Reshaping a nanobody against a bacterial thiamine-binding domain protein

The target is a bacterial thiamine-binding protein domain-containing protein, with this sequence: MNVMVDLCIVPLGEGTSLSKYIAECTRILRGNGLKTTLHGFGTIIEGDWDEVFDSIKQCHLALHNELGVERITTTIKLGTRTDKAQSAEDKVNAVERLLSKP

The starting nanobody, numbered sequentially along its chain, is: QVQLVESGGGLVQAGGSLRLSCAASGFTIDPTFMHWYRQAPGKEREWVAAINGRTGRTHYADSVKGRFTISRDNAKNTVYLQMNSLKPEDTAVYYCNVWVFGREVPSGRYWGQGTQVTVSA

Co-folded model of the target and the binder:
């Protein structure tokens, strides 16, 4: 089953610069073959349900074990559908087409 | 104790083939991601291929698609990288990497020691 996840991983107590943690998580997600789109409040991840959740767990392990993060709070907005295949880009494109109508 | 040992590296002429092995001990290969990385002299370590043990799905860096194949043998607790049509730019130390979701050993990402691959023109 494919899943679309909007992932927000927040290391707590790590100051104001979180880019290195997000970069490491992004490397993990992409190295697992997941379609990954960064945005201002998180990361859109698309792929197989089991692979996406395995990869989110790997992100937590890497941050704790390798980057020394003591506490992480993660927010996940997750969607699945069975009536048709649709990517995050398809959702955006559908809205953009409506906006371009005269 | 988790231990990963790469083997199968060597010197090969361009266009040739090699098969790398990564034998794991201290854990059973679980439905987790296993990877091959490589590092050329003076460059950063670069991801090459991944296999998910749960789904059997494989993923490749663009630079190796169509030439390299990752596979696994659960009975031997081993992952392989079949490298065909080798080019001089494939010259690097190749590392395997596994994720362990611990029952018998600490959870985390474990690396092998690397095996040298040298492709001559």
């Amino acid at each position: 089953m494919n899943v679309m996840v909007d992932l927000c991983i927040v290391p707590l107590g790590e100051g104001t610069s979180l880019s290195k943690y997000i970069a490491e998580c992004t490397r993990i997600l992409r190295g697992n073959g997941l379609k990954t789109t960064l945005h201002g409040f998180g990361t859109i991840i698309e792929g197989d349900w089991d692979e996406v959740f395995d990869s989110i767990k790997q992100c937590h392990l890497a941050l704790h074990n390798e980057l020394g993060v003591e506490r992480i709070t993660t927010t996940i907005k997750l969607g699945t559908r069975t009536d048709k295949a649709q990517s995050a880009e398809d959702k955006v494109n559908a809205v953009e087409r409506l906006l371009s109508k005269p | 104790q988790v231990q990963l040992v790469e083997s199968g590296g060597g010197l090969v002429q361009a266009g040739g083939s090699l098969r790398l092995s990564c034998a794991a001990s201290g854990f059973t290969i679980d439905p987790t991601f296993m990877h091959w990385y490589r590092q050329a002299p003076g460059k950063e370590r670069e991801w090459v291929a991944a296999i998910n043990g749960r789904t059997g799905r494989t993923h490749y860096a663009d630079s190796v698609k169509g030439r390299f194949t990752i596979s696994r043998d659960n009975a031997k607790n081993t992952v392989y990288l079949q490298m065909n049509s080798l080019k001089p730019e494939d010259t690097a130390v190749y590392y395997c990497n596994v994720w362990v979701f611990g029952r018998e050993v600490p959870s985390g990402r474990y690396w092998g020691q690397g095996t040298q691959v040298t492709v001559s023109a």

All structures and outcomes here are computed predictions about the binding interface, and none has been measured.

What happens when the nanobody takes F33L and R57Y together? Its Phe33, in CDR1, rests against the target's Asn32 and Glu51, and its Arg57, in CDR2, forms a salt bridge with that same glutamate. The variant is a far poorer predicted binder, with no reliable placement on the target. Tyrosine cannot supply arginine's charge and leucine offers less flat surface than phenylalanine, so the hold on Glu51 may suffer from both sides.

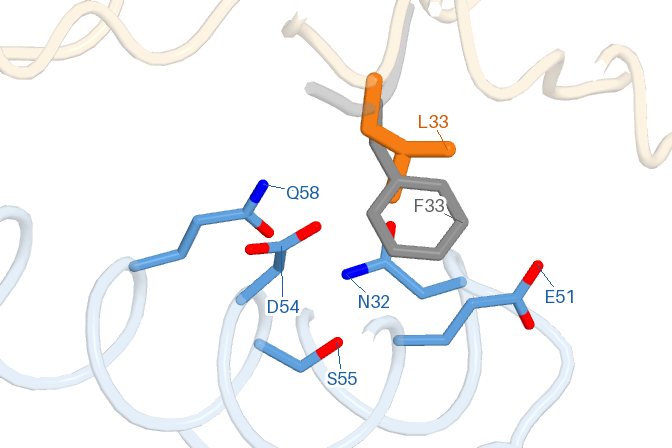
F33L overlaid on the earlier pose near the target's Asn32 and Glu51, with the old side chain gray, the new one orange and target residues blue. In every panel, a dashed line is a polar contact in that particular model; the discussion ignores those that don't recur across predictions.

How about F33Y with R109G? Phe33 again starts beside the target's Asn32 and Glu51, while Arg109 in CDR3 pairs with the target's Glu24 and Glu66. This is expected to be a much weaker binder, and its position on the target is uncertain. Glycine removes the positive side chain facing those glutamates, a plausible cause, though the added hydroxyl at 33 may contribute.

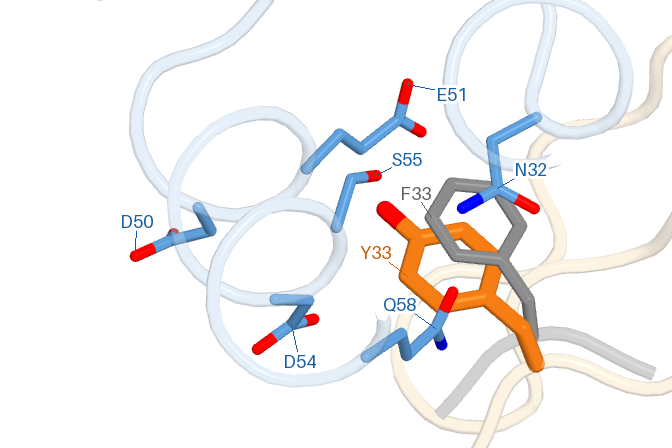
F33Y superimposed on the earlier pose, near the target's Asn32, Glu51 and Asp54.

What do A50Y and R109V do? Ala50 in CDR2 only grazes the target's Gly31, and Arg109 holds the salt bridges to Glu24 and Glu66. The pair is computed to be highly unfavorable, and no trustworthy complex emerges. Valine cannot pair with acids any more than glycine can, and a tyrosine may be too large for the space alanine occupies.

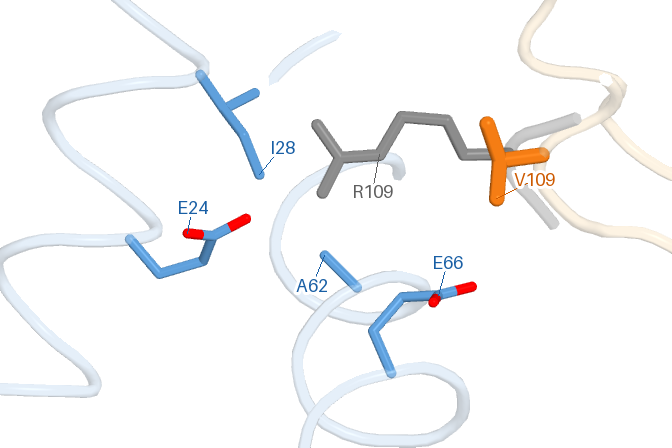
R109V, with the target's Glu24, Ile28, Ala62 and Glu66.

And F33R with S107H? Phe33 covers the target's Asn32 and Glu51, while Ser107 in CDR3 touches the target's Leu61 and hydrogen-bonds through its backbone to Asn65. The result is a far poorer predicted binder, again without a dependable pose. Arginine might seem a natural partner for Glu51, but it gives up the aromatic ring, and the effect of histidine cannot be separated out.

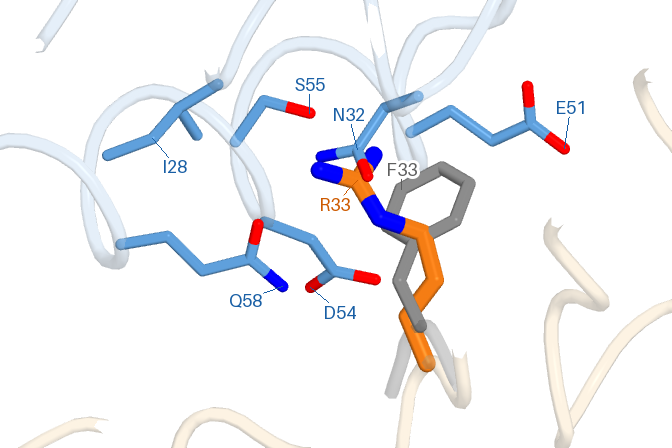
F33R laid over the earlier pose, beside the target's Asn32, Glu51 and Asp54.

Where do A50D and F101M lead? Ala50 lies at the margin of the target's Gly31, and Phe101 in CDR3 lies along the target helix bearing Lys57, Gln58 and Leu61. The variant is expected to be a weaker binder. Asp50 reaches the target's Asn32, and Met101 keeps Lys57 and Leu61 but loses Gln58. Reduced coverage of the helix or the cost of tucking a charge into the interface could be responsible.

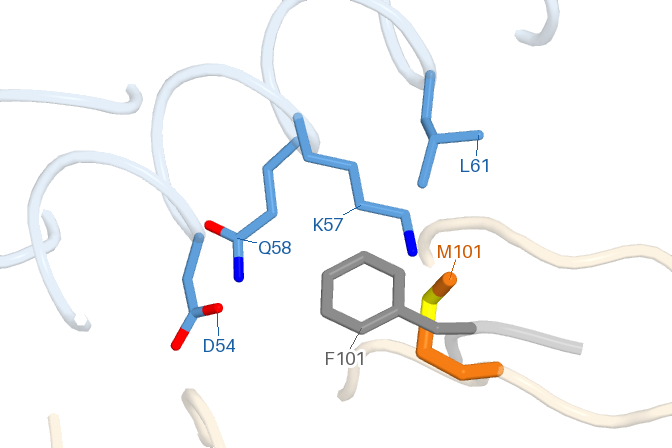
F101M against the target's Asp54, Lys57, Gln58 and Leu61.

What if F33L is paired with V100T? Phe33 contacts the target's Asn32 and Glu51, whereas Val100 in CDR3 has no consistent partner. The combination is computed to be unfavorable, so the starting design remains the incumbent. Leu33 keeps Asn32 but lets go of Glu51, and Thr100 merely brushes the target's Leu61. Leucine probably covers this patch less fully than the ring does.

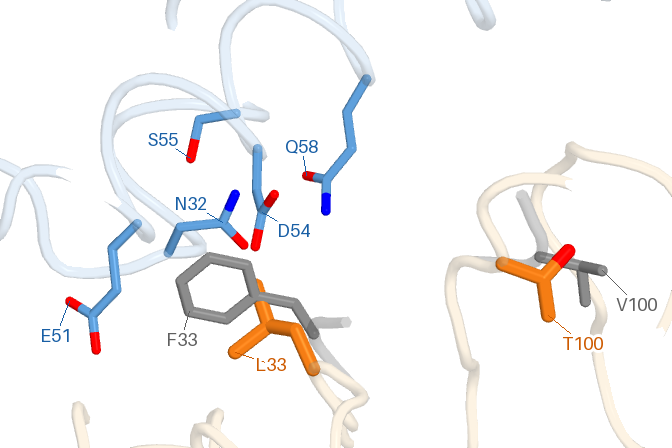
The F33L and V100T variant, with the target's Asn32, Glu51 and Gln58.

How do W99F and S107E fare? Trp99 in CDR3 sits against the target's Ile28, Gln58 and Leu61, and Ser107 touches Leu61 with a backbone hydrogen bond to Asn65. This variant is a better predicted binder and becomes the incumbent. Phe99 retains tryptophan's partners and adds the target's Ala62, while Glu107 keeps serine's contacts and adds a salt bridge to Lys57. The nanobody's Phe101 also gains the target's Asp54, although its Asn52 and Thr55 lose contacts with Glu51. A closer fit of the smaller ring and the new charge pair are both plausible reasons.

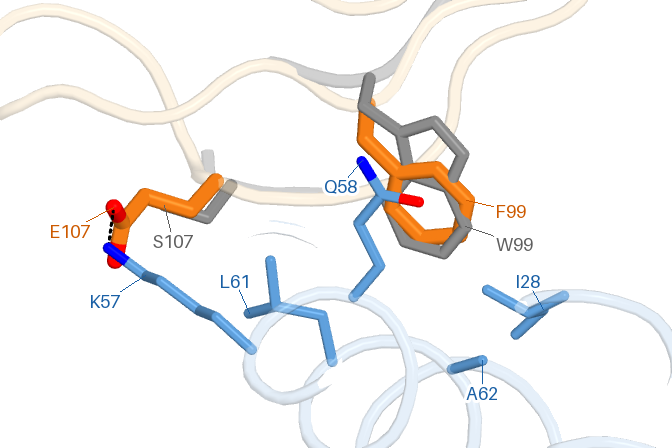
W99F and S107E, with the target's Ile28, Lys57, Gln58, Leu61 and Ala62.

What comes of adding T32L and F101L? The nanobody's Thr32, in CDR1, makes no lasting contact, and Phe101 spans the target's Asp54, Lys57, Gln58 and Leu61. The new design is expected to be a stronger binder, and both substitutions carry forward. The contacts do not explain why. Leu32 finds no regular partner, Leu101 loses Leu61, and the nanobody's Trp47 and Glu107 give up hydrogen bonds to the target's Gly31 and Asn65.

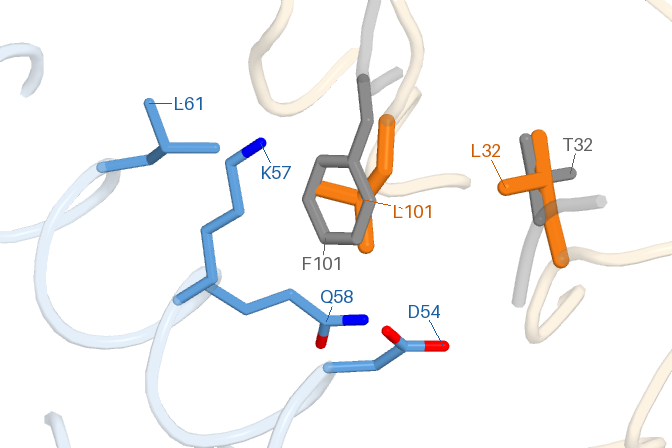
The F101L and T32L variant, with the target's Asp54, Lys57, Gln58 and Leu61.

What about D30S together with L101F? Asp30 in CDR1 has no steady contact, while Leu101 meets the target's Asp54, Lys57 and Gln58. The variant is a poorer predicted binder than the incumbent. Yet Phe101 regains Leu61, the nanobody's Trp47 recovers its bond to the target's Gly31, and its Arg54 pairs with the target's Asp54. Ser30 stays clear of the target, so the visible contacts leave the decline unexplained.

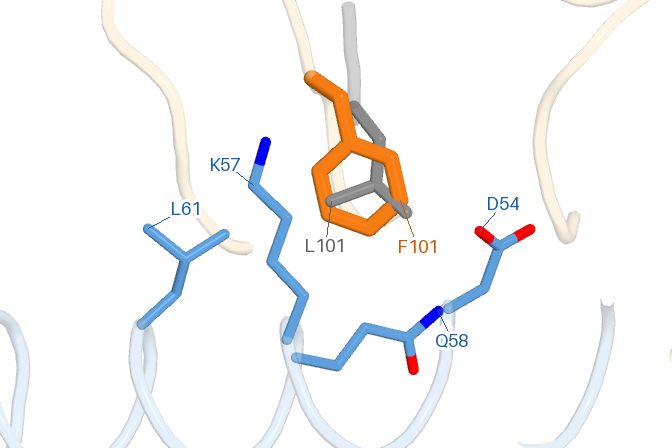
L101F beside the target's Asp54, Lys57, Gln58 and Leu61.

What is the effect of P31S and R54N? Pro31 in CDR1 does not engage the target, and in the incumbent Arg54 of CDR2 forms a salt bridge with the target's Asp48. The change is computed to be unfavorable. Neither new residue holds a contact, and Phe99 slips off the target's Ala62, despite gains for the nanobody's Trp47 and Asn52. Losing a positive charge beside an acidic patch may matter, as may loosening the loop by removing proline.

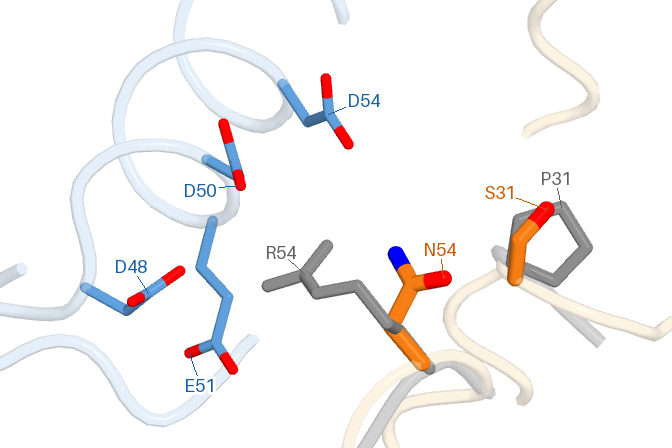
The R54N and P31S variant, with the target's Asp48, Asp50, Glu51 and Asp54.

How does the interface respond to F99Y and L101T? Phe99 nestles among the target's Ile28, Gln58, Leu61 and Ala62, and Leu101 lies against Asp54, Lys57 and Gln58. This is expected to be a much weaker binder. Tyr99 hydrogen-bonds to the target's Glu66 and the backbone of Ala62, but abandons Ile28 and Leu61, while Thr101 only skims Lys57 and Leu61. The new hydrogen bonds apparently cannot repay the loss of nonpolar packing.

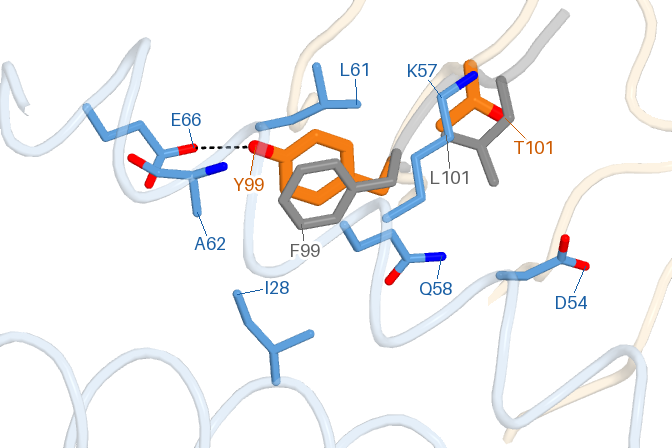
F99Y and L101T, with the target's Ile28, Lys57, Leu61, Ala62 and Glu66.

What do G53S and E104S bring? Neither Gly53 in CDR2 nor Glu104 in CDR3 has a persistent contact with the target. The variant is computed to be about neutral, and the incumbent stays. Both serines also remain out of contact, which fits the lack of a clear effect.

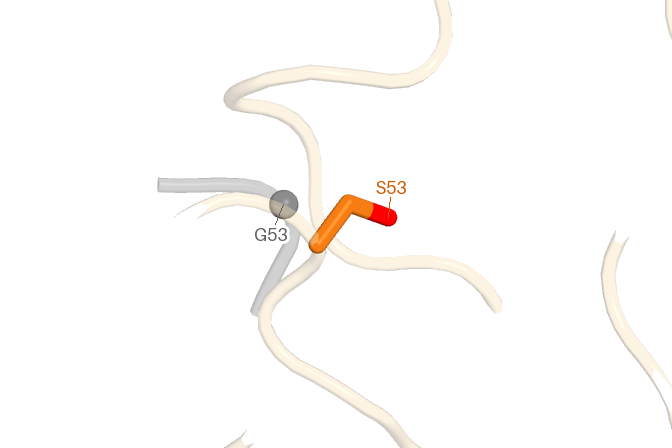
G53S, with no target residue near enough to be drawn.

What happens with F33Y and G108K? Phe33 lies against the target's Asn32 and Glu51, and Gly108 in CDR3 lightly touches Leu61 and Asn65. The result is a poorer predicted binder. Tyr33 adds a hydrogen bond to the backbone of the target's Asn32 but loses Glu51. Lys108 only grazes Asn65, and its neighbor Glu107 comes away from Leu61. The hydroxyl may shift the ring, or replacing glycine may reshape CDR3.

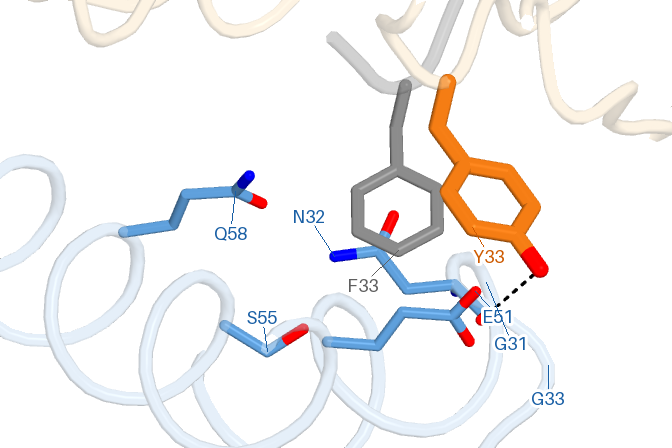
F33Y, with the target's Gly31, Asn32, Gly33 and Glu51.

And if the substitutions are F33S and H59F? Phe33 has its usual target partners, Asn32 and Glu51, and His59 in CDR2 rests on the target's Gly33. The pair is computed to be unfavorable. Phe59 preserves the contact with Gly33, but Ser33 loses hold of the target, and the nanobody's Arg54 replaces Arg57 as the salt-bridge partner of Glu51. Serine is probably too small to fill the space the ring leaves.

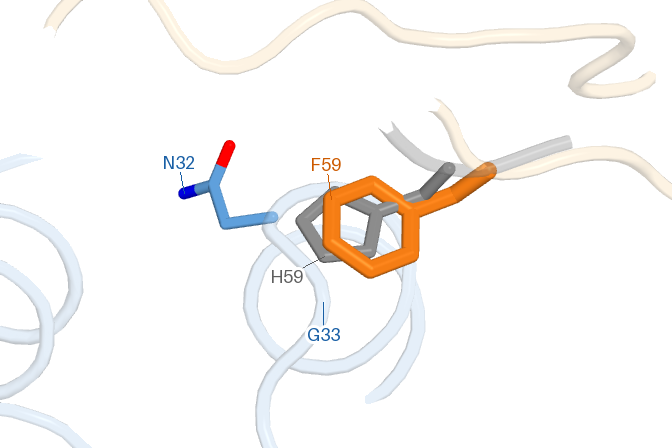
H59F next to the target's Asn32 and Gly33.

Where do R57S and L101V leave the design? Arg57 pairs with the target's Glu51, and Leu101 contacts Asp54, Lys57 and Gln58. The variant is expected to be a weaker binder. Ser57 makes no stable contact, and the shorter Val101 no longer reaches Gln58. Either the missing charge pair or the reduced packing could account for it.

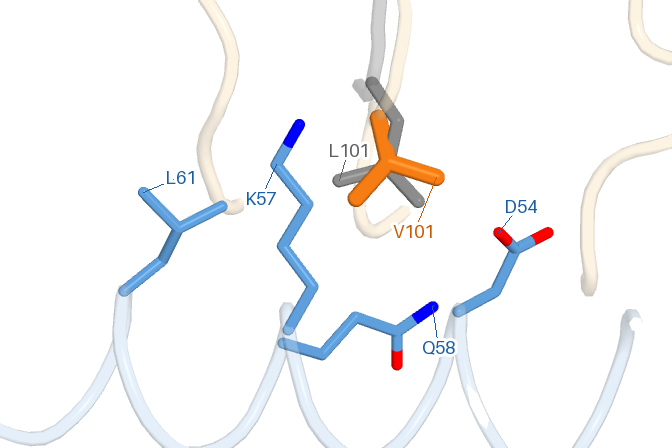
L101V, with the target's Asp54, Lys57, Gln58 and Leu61.

What does L101F do alongside G53V? Leu101 sits against the target's Asp54, Lys57 and Gln58, and Gly53 has no regular partner. This design is a better predicted binder and takes over as the incumbent. Phe101 adds Leu61, the nanobody's Leu32 now meets the target's Glu51 and Asp54, and Glu107 regains its backbone bond to Asn65, though Phe99 loses Ile28. Val53 itself stays out of contact. Since L101F was unfavorable with D30S, its partner substitution seems to matter, and valine may help by settling the nearby loops.

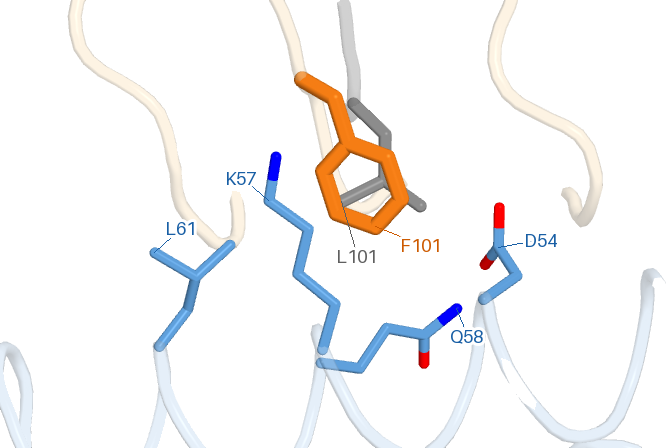
L101F along the target's Asp54, Lys57, Gln58 and Leu61.

How do N52R and F99Y play out? Asn52 in CDR2 hydrogen-bonds to the target's Glu51, and Phe99 contacts Gln58, Leu61 and Ala62. The combination is computed to be strongly unfavorable, with no convincing arrangement of the complex. Tyrosine at 99 has now appeared in two large declines, suggesting that its hydroxyl suits this site poorly, though arginine could also crowd the space around Glu51.

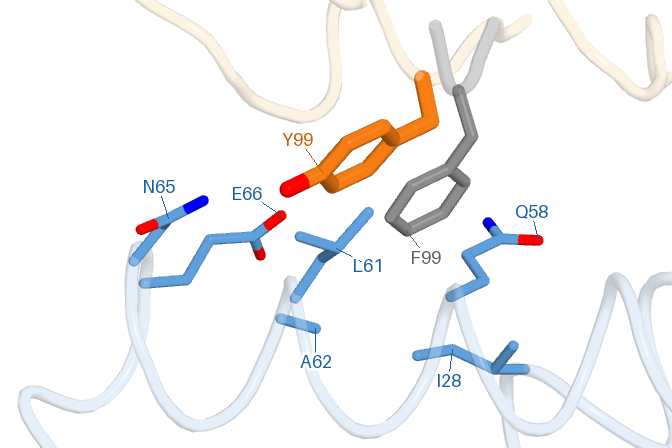
F99Y, with the target's Ile28, Gln58, Leu61, Ala62 and Glu66.

The best design overall therefore carries T32L, G53V, W99F and S107E, with the original Phe101 restored. It is a far better predicted binder than the start, and its modelled interface is moderately confident. Its sequence is: QVQLVESGGGLVQAGGSLRLSCAASGFTIDPLFMHWYRQAPGKEREWVAAINVRTGRTHYADSVKGRFTISRDNAKNTVYLQMNSLKPEDTAVYYCNVFVFGREVPEGRYWGQGTQVTVSA

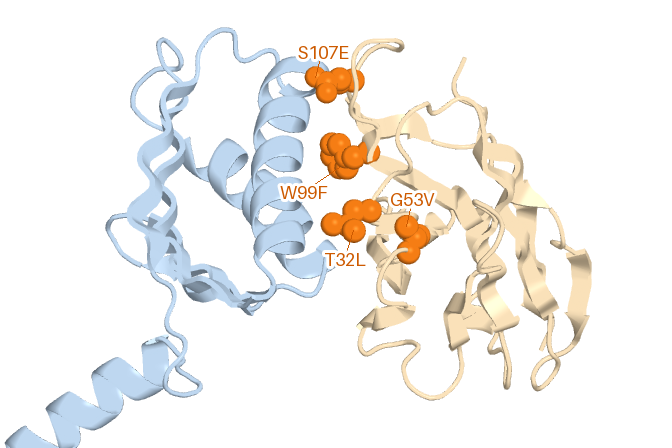
The final complex, with the target pale blue, the nanobody pale orange and the side chains that differ from the start as orange spheres.

What does this target want from a binder? Every trial changes two residues, so the lessons are inferences. The predictions favor nonpolar side chains from CDR3 against the target helix running from Asp54 to Ala62: phenylalanine at 99, and phenylalanine or leucine at 101. They also favor matched charges around that patch, with the nanobody's Glu107 facing the target's Lys57, Arg109 facing Glu24 and Glu66, and Arg57 facing Glu51.

Around the target's Asn32 and Glu51, the predictions favor keeping the nanobody's Phe33, since every variant that replaces it does worse. The nanobody's His35 and Asn52 supply hydrogen bonds to those two residues, while its Trp47 and His59 meet the target's Gly31 and Gly33. Leucine at 32 and valine at 53 accompany improvements, perhaps partly by shaping the loops.

The predictions argue against tyrosine at 99, against methionine, valine or threonine at 101, against bulk or charge at 50, and against removing the arginines that face the target's acids. An extra hydrogen bond is no guarantee of progress here, especially when it comes at the cost of packing.